Our target is a cysteine-rich CPCC domain-containing protein from Bacillota: MKEKFFYLPEAENNLPGEIQPDPQPPKPEGKYPCPCCSCITFPVPREEAVAFICPVCFWENDLFLSREDEPSDENHGLTLAQARENYKTLGVCRRELLPYVRAPRPGELPR

Our starting nanobody, numbered sequentially along its chain, is: DVQLVESGGGLVQPGGSLRLSCAASGRTFSIRIMGWFRQAPGKEREFIGAIKVSNGYAYYALSEKGRFTISRDNSKNTLYLQMNSLRPEDTAVYYCAARGPRDPDNSFHFDYWGQGTLVTVSS

Predicted complex (target, then binder):
């Protein structure tokens, strides 16, 4: 049986009378490359990674783009091409997000 | 904040159709993407598809192509899932979800979730 990565937070249960443990969200393990920084941070293929934000470069995956030079509303008008260049020079897809990124872990380094 | 309430689930025969609704309330003007997910007993939650609120463009998971249609009524802040040609394997709890403003500290995923509505496809 092939396990699927659960890249989305668990649904909250607000029903009266039910006691639920306060679970930590599952931490998805990266298996696929981020389209911006190429680090292996995506828990599912790019085509399934709806709204996923890469923890290394902070590019938000945008399934609605068709070209790398198309502005991404999810990334405040930044194109994927611009984000890739920003990562190479700044270590982040957009400068304002620099405080939030982290270095890739050894297993996340591009192949 | 944002509250999502699914409705329209129930018992339906194989080959039948069903339309699910998800009413959004609260700070709905901040929602950027809405989506549908489902979870069958004993299985992980499965992505069905999503719609971009600004332009109504829908994206569907490959496994659900052709049978399900996602739409949204902006005037009612309501998301719909039209399901056709239903099969017993479509039996699941169906969840509505929404992605609000970006929050780089706390969220890499959808921010808001409904309680779910049960769909049972059985003879």
């Amino acid at each position: 049986m092939k396990e699927k990565f659960f890249y989305l937070p668990e649904a909250e249960n607000n029903l009266p009378g039910e006691i639920q443990p306060d679970p930590q969200p599952p931490k998805p393990e990266g298996k696929y490359p981020c389209p911006c920084c190429s680090c292996i941070t995506f828990p599912v293929p790019r085509e399934e990674a709806v709204a996923f934000i890469c923890p290394v470069c902070f590019w938000e995956n945008d399934l609605f783009l068709s070209r790398e030079d198309e502005p991404s509303d999810e990334n405040h008008g930044l194109t994927l091409a611009q984000a890739r260049e920003n990562y190479k020079t700044l270590g982040v897809c957009r400068r304002e997000l620099l405080p939030y990124v982290r270095a890739p872990r050894p297993g996340e380094l591009p192949r | 904040d944002v509250q999502l309430v699914e409705s329209g689930g129930g018992l339906v025969q194989p080959g039948g159709s069903l339309r699910l609704s998800c009413a959004a309330s609260g700070r709905t003007f901040s929602i950027r993407i809405m989506g549908w997910f489902r979870q069958a007993p004993g299985k992980e939650r499965e992505f069905i598809g999503a719609i971009k609120v600004s332009n109504g463009y829908a994206y569907y998971a490959l496994s659900e192509k052709g049978r399900f249609t996602i739409s949204r009524d902006n005037s009612k802040n309501t998301l719909y899932l039209q399901m056709n040609s239903l099969r017993p394997e479509d039996t699941a709890v169906y969840y509505c979800a929404a992605r609000g403003p970006r929050d780089p500290d706390n969220s890499f995923h959808f921010d808001y979730w409904g309680q779910g509505t049960l769909v049972t496809v059985s003879s």

All structures and effects here come from structure prediction rather than measurement, and real binding may differ.

We begin with a mutant carrying S107->L and H109->G in the binder's CDR3 loop. The modelled interface improves greatly. Where serine only grazed the target's I53, leucine rests against I53, P55 and F58, and its backbone hydrogen-bonds to that of I53. Glycine gives up histidine's contacts with target Y7, L8 and P9, and the binder shifts. Covering a hydrophobic patch plausibly helps, though this mutant cannot separate the two mutations. Both are carried forward as the running best.

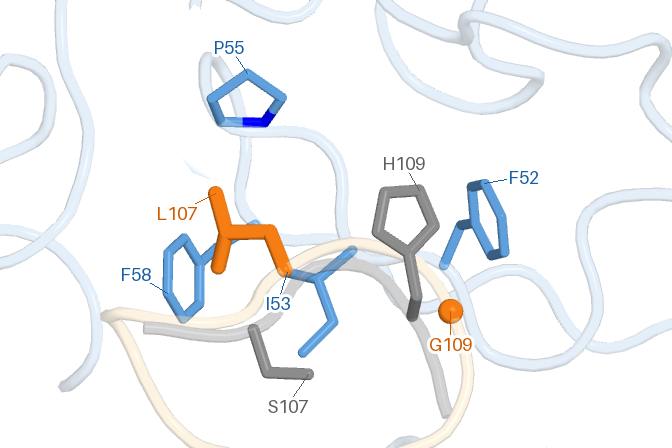
S107->L and H109->G beside target F52, I53, P55 and F58, with old side chains gray, new ones orange and target residues blue. These views use one predicted model apiece and draw its polar contacts as dashes; the text follows the consensus of the predictions, so the two can differ.

Next comes A58->T in CDR2, which leaves the modelled interface essentially unchanged. Either side chain only brushes the target's F64, so this position seems to contribute little. We keep alanine.

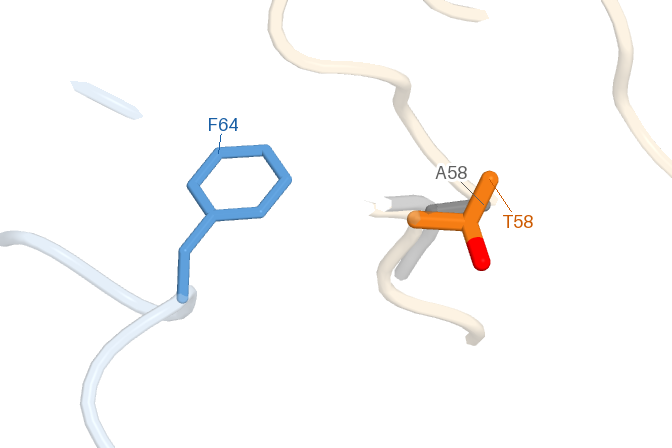
A58->T near target F64.

Now take I33->L in CDR1, S54->I in CDR2 and R102->G in CDR3. Together they are predicted to destabilize the complex severely, and no reliable pose emerges. In the running best, binder I33 leans on target V50, while binder S54 hardly reaches target D73. The arginine does more, meeting target I53, pairing with E60 and hydrogen-bonding to E74 and N75. Its loss is a reasonable suspect, but any of the mutations could be responsible.

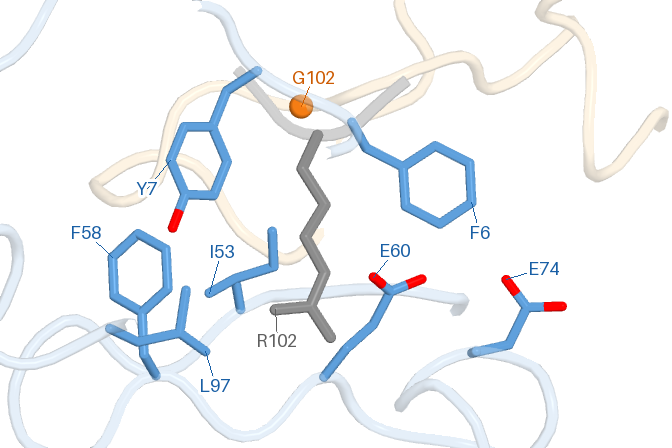
R102->G on the earlier pose, with target residues including I53, F58, E60 and E74.

With L107->F, the modelled interface deteriorates. Phenylalanine keeps the backbone hydrogen bond and the same target neighbours, I53, P55 and F58. However, the binder moves, trading contacts with target V50 and P43 and a hydrogen bond to A51 for others elsewhere. Perhaps the larger ring fits only at the expense of its surroundings. Leucine stays.

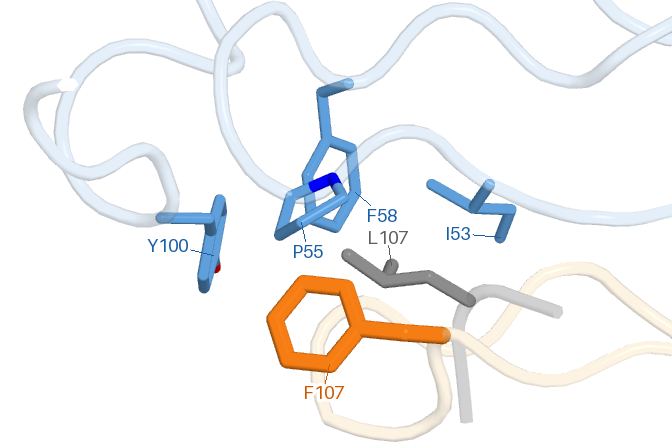
L107->F among target I53, P55, F58 and Y100.

What about R102->W? It is predicted neither to stabilize nor to destabilize the complex appreciably. Arginine's salt bridge and hydrogen bonds disappear, and in a shifted pose tryptophan lies against the target's I53, F58, L97 and Y100. This looks like an even exchange of polar bonds for hydrophobic contact, and the running best stands.

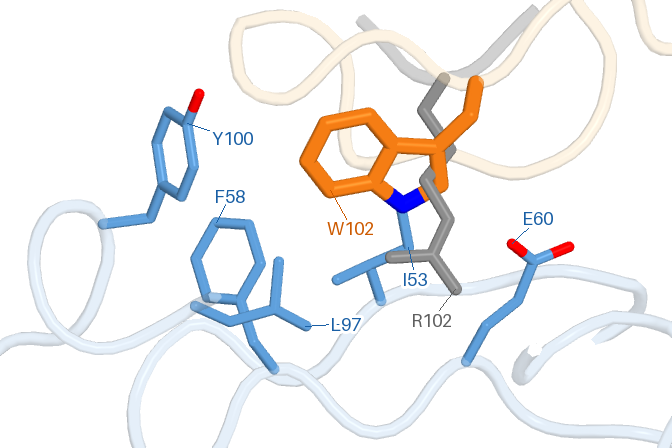
R102->W with target I53, F58, E60, L97 and Y100.

The mutation G109->I makes the modelled interface deteriorate sharply. Glycine sits just within reach of the target's F52, and the mutant cannot be placed with confidence. A branched side chain may lack room here, or CDR3 may need glycine's backbone freedom. We retain glycine.

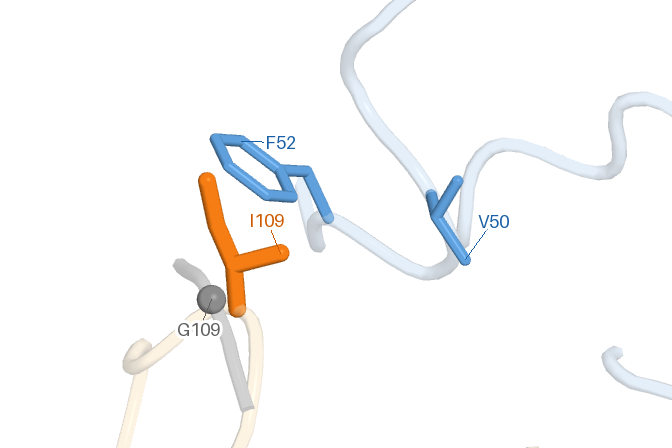
G109->I on the earlier pose, near target V50 and F52.

Back in CDR2, K52->M is predicted to destabilize the complex strongly. The binder's lysine lies against target F64, near the acidic D62, D73 and E74. Methionine has a similar shape but no charge, which suggests that the charge matters, although there is no dependable mutant pose to check. Lysine remains.

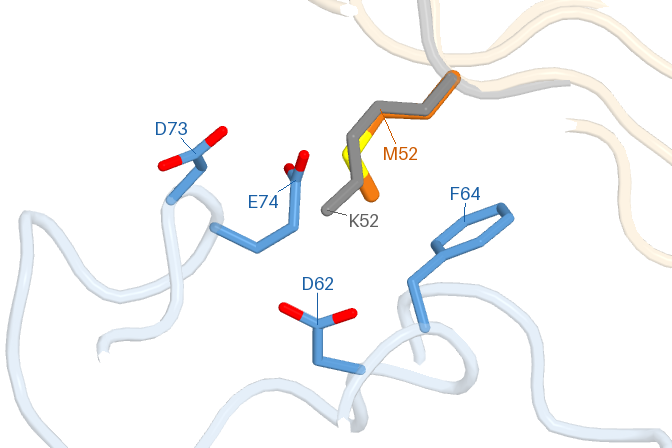
K52->M on the earlier pose, beside target D62, F64, D73 and E74.

Our next mutant combines R32->W in CDR1 with R102->M and P104->S in CDR3. The modelled interface deteriorates badly, leaving no trustworthy pose. Both binder arginines formed salt bridges with target E60, the one at 32 also with E74, and the proline rested on target Y100. Removing positive charges from an acidic surface is probably costly, but we cannot apportion the blame. None is kept.

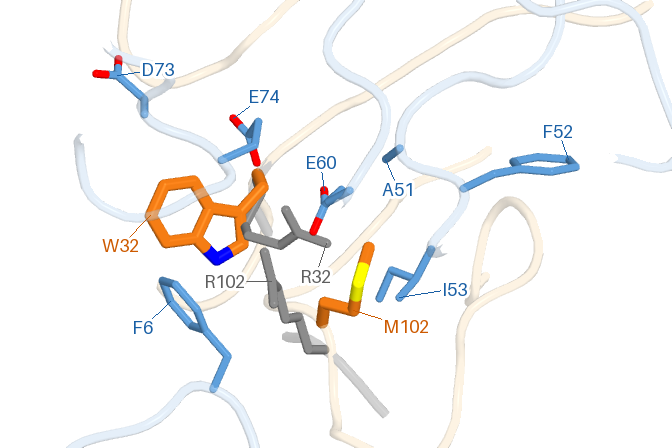
R102->M and R32->W on the earlier pose, with target residues including I53, E60, D73 and E74.

Consider Y57->K in CDR2 together with F108->D and F110->L in CDR3. This mutant is predicted to stabilize the complex. Tyrosine scarcely met the target's F64, whereas lysine lies along it and hydrogen-bonds to its backbone. Aspartate surrenders phenylalanine's packing against target P28, P43, F52 and P55, and leucine preserves the contact with V50. As the pose adjusts, binder R99 gains a salt bridge to target E60. No single mutation can claim the credit, and all three enter the running best.

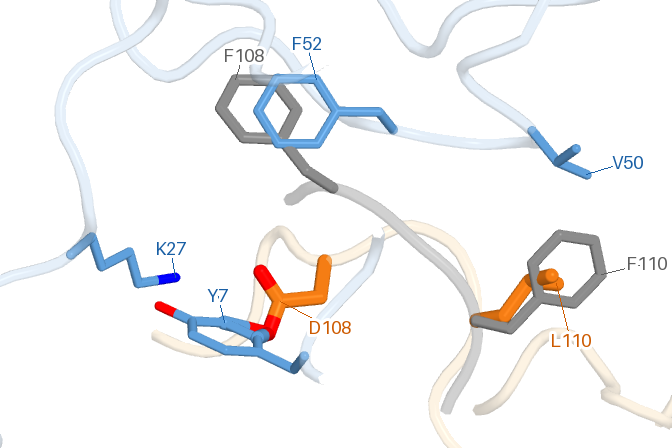
F108->D and F110->L near target Y7, K27, V50 and F52.

On this new background we try R32->S and I33->R, and the modelled interface deteriorates. Locally the exchange looks attractive: serine hydrogen-bonds to target E74, and the new arginine keeps isoleucine's packing while forming salt bridges with D62, D73 and E74. But the binder shifts, and its L107 loses the backbone hydrogen bond to target I53. That distant loss may outweigh the local gains, and the pair is set aside.

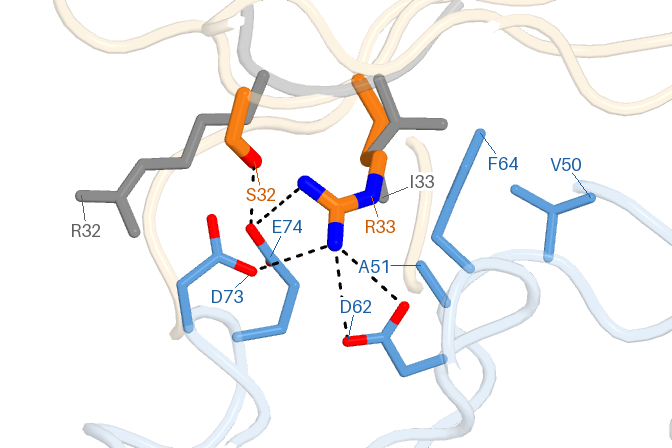
I33->R and R32->S with target residues including D62, F64, D73 and E74.

Returning to CDR3, we make R102->F. Here the modelled interface improves. In the current running best, this arginine merely rests on target I53, without its earlier polar bonds. Phenylalanine, with some movement of the binder, covers target I53, F58 and L97. An aromatic ring apparently suits this hydrophobic patch, especially with no salt bridge left to sacrifice. The mutation joins the running best.

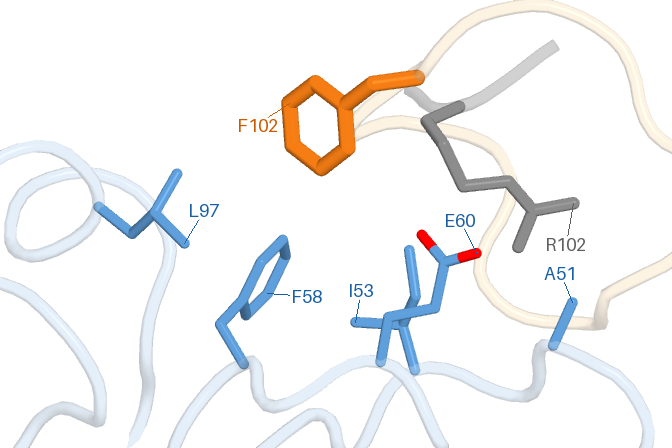
R102->F among target A51, I53, F58, E60 and L97.

Removing a charge with D108->N makes little difference to the modelled interface. Both residues lie against target Y7, but asparagine loses the salt bridge that aspartate now makes with target K27. Binder R32 also loses its bridge to target E60. Neither pairing seems essential here, and we continue with aspartate.

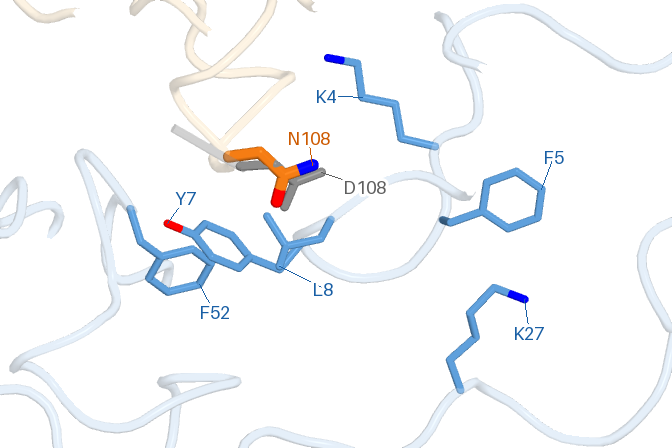
D108->N with target residues including Y7, K27 and F52.

Adding a hydroxyl through F102->Y leaves the predicted stability about where it was. Tyrosine still meets target I53 and L97, touches E60 and hydrogen-bonds to the backbone of F58, while binder R32 trades its E60 salt bridge for a hydrogen bond to target D73. The changes seem to cancel, so phenylalanine stays.

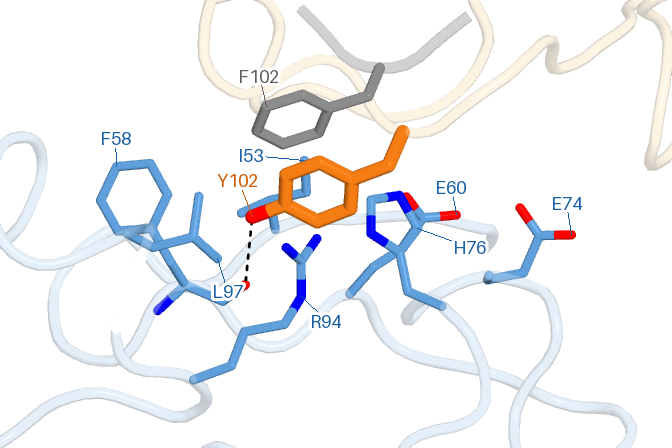
F102->Y with target residues including I53, F58, E60 and L97.

In CDR1, I33->H is predicted to destabilize the complex greatly. Like isoleucine, histidine sits against target F64 and E74, and it even adds a hydrogen bond to E74. The contacts do not explain this result. We keep isoleucine.

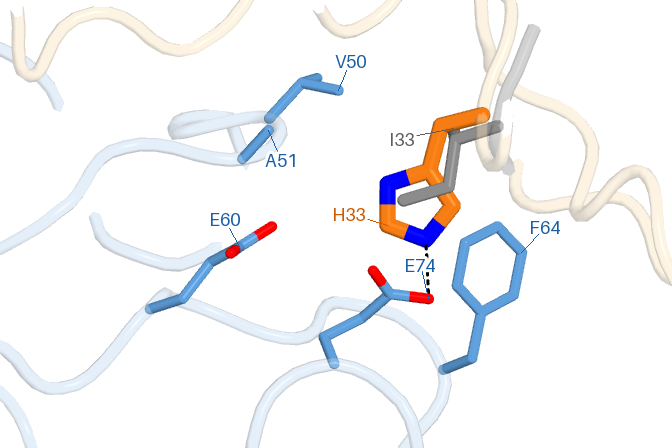
I33->H beside target V50, A51, E60, F64 and E74.

With L107->S, which restores the starting residue, the modelled interface deteriorates. Serine keeps the backbone hydrogen bond and contact with target I53, but no longer reaches P55 or F58. This isolates a contribution from the leucine side chain, which we retain, and suggests that a small polar residue suits this nonpolar site less well.

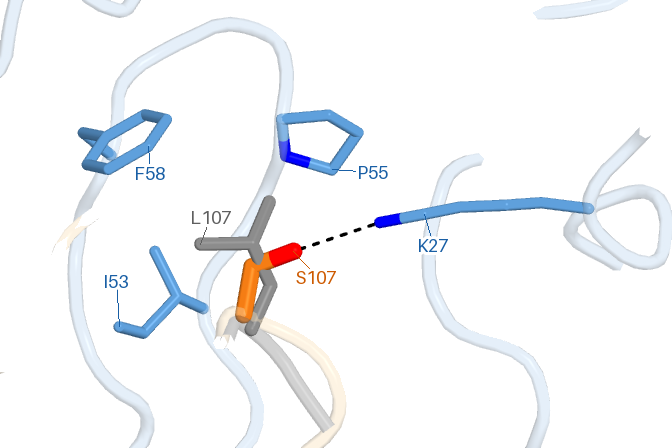
L107->S near target K27, I53, P55 and F58.

Suppose we redistribute bulk in CDR3 with F102->V and L107->W. The pair is predicted to destabilize the complex severely. Valine loses the ring's contacts with target F58 and L97 and only skims I53. Tryptophan keeps the backbone hydrogen bond and extends to target K27 and F52, but also leaves F58. Uncovering that patch may be the problem, although the two effects cannot be separated. Neither mutation is kept.

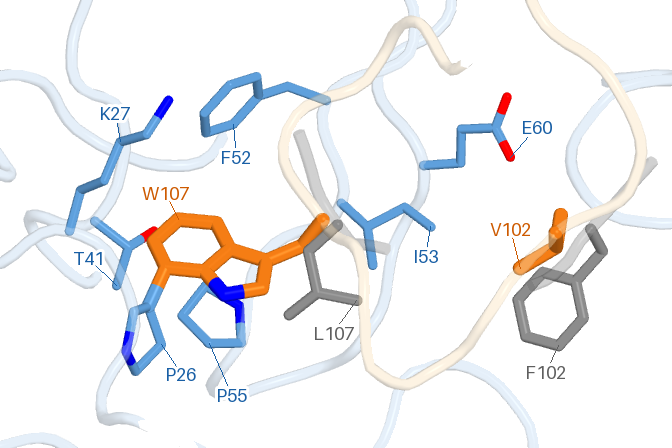
L107->W and F102->V with target residues including K27, F52, I53, P55 and E60.

Now we put prolines into CDR3, with L107->P and L110->P. The modelled interface holds roughly steady. Binder P107 keeps the backbone hydrogen bond to target I53 but loses leucine's packing. Binder P110 still meets target V50, joined in a shifted pose by framework F37. A stiffer loop or that added contact might offset the loss. The running best is unchanged.

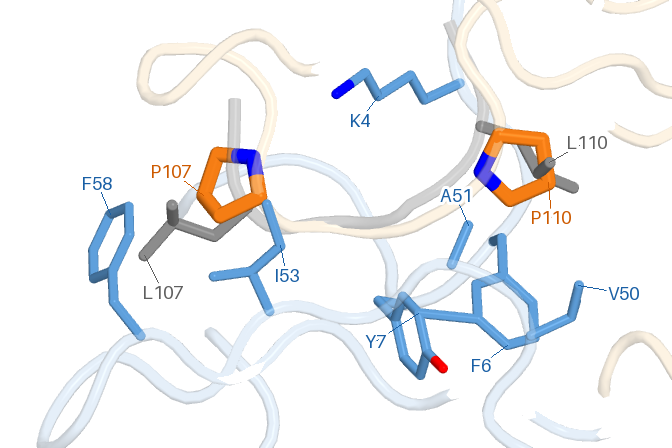
L107->P and L110->P with target residues including V50, A51, I53 and F58.

The best design overall therefore carries Y57->K, R102->F, S107->L, F108->D, H109->G and F110->L. Its modelled interface is confidently predicted and greatly improved over the start.

Its sequence is: DVQLVESGGGLVQPGGSLRLSCAASGRTFSIRIMGWFRQAPGKEREFIGAIKVSNGKAYYALSEKGRFTISRDNSKNTLYLQMNSLRPEDTAVYYCAARGPFDPDNLDGLDYWGQGTLVTVSS

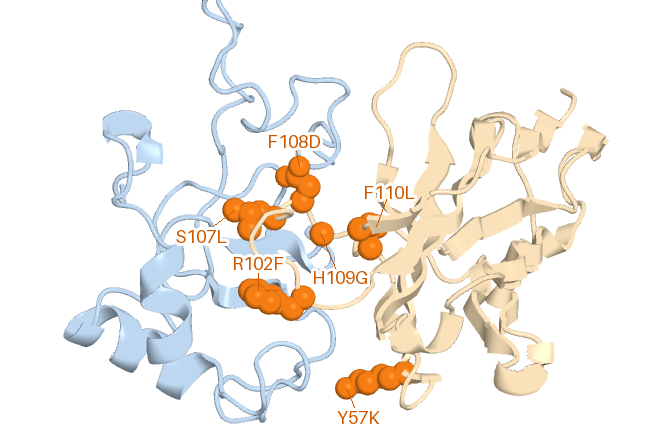
The final complex, with the target pale blue, the binder pale orange and side chains that differ from the start as orange spheres.

So what does this target want? The predictions favor a CDR3 that covers the hydrophobic patch formed by target I53, P55, F58 and L97. That means phenylalanine or tyrosine at binder position 102, and a compact nonpolar residue such as leucine at 107, with its backbone bonded to target I53. They also favor keeping binder G109 and a nonpolar residue at 110 against target V50, while the charge at 108 appears optional.

Around the target's F64 and its acidic E60, D73 and E74, the preferred model combines packing with positive charge. Binder R32, K52 and R99 supply salt bridges, while binder I33, K57 and Y59 gather around the ring.

The predictions argue against serine or large aromatics at binder position 107, isoleucine at 109, histidine at 33, and removing the charge at 52. They also caution against adding polar bonds for their own sake, since a mutant can gain them while its modelled interface as a whole deteriorates.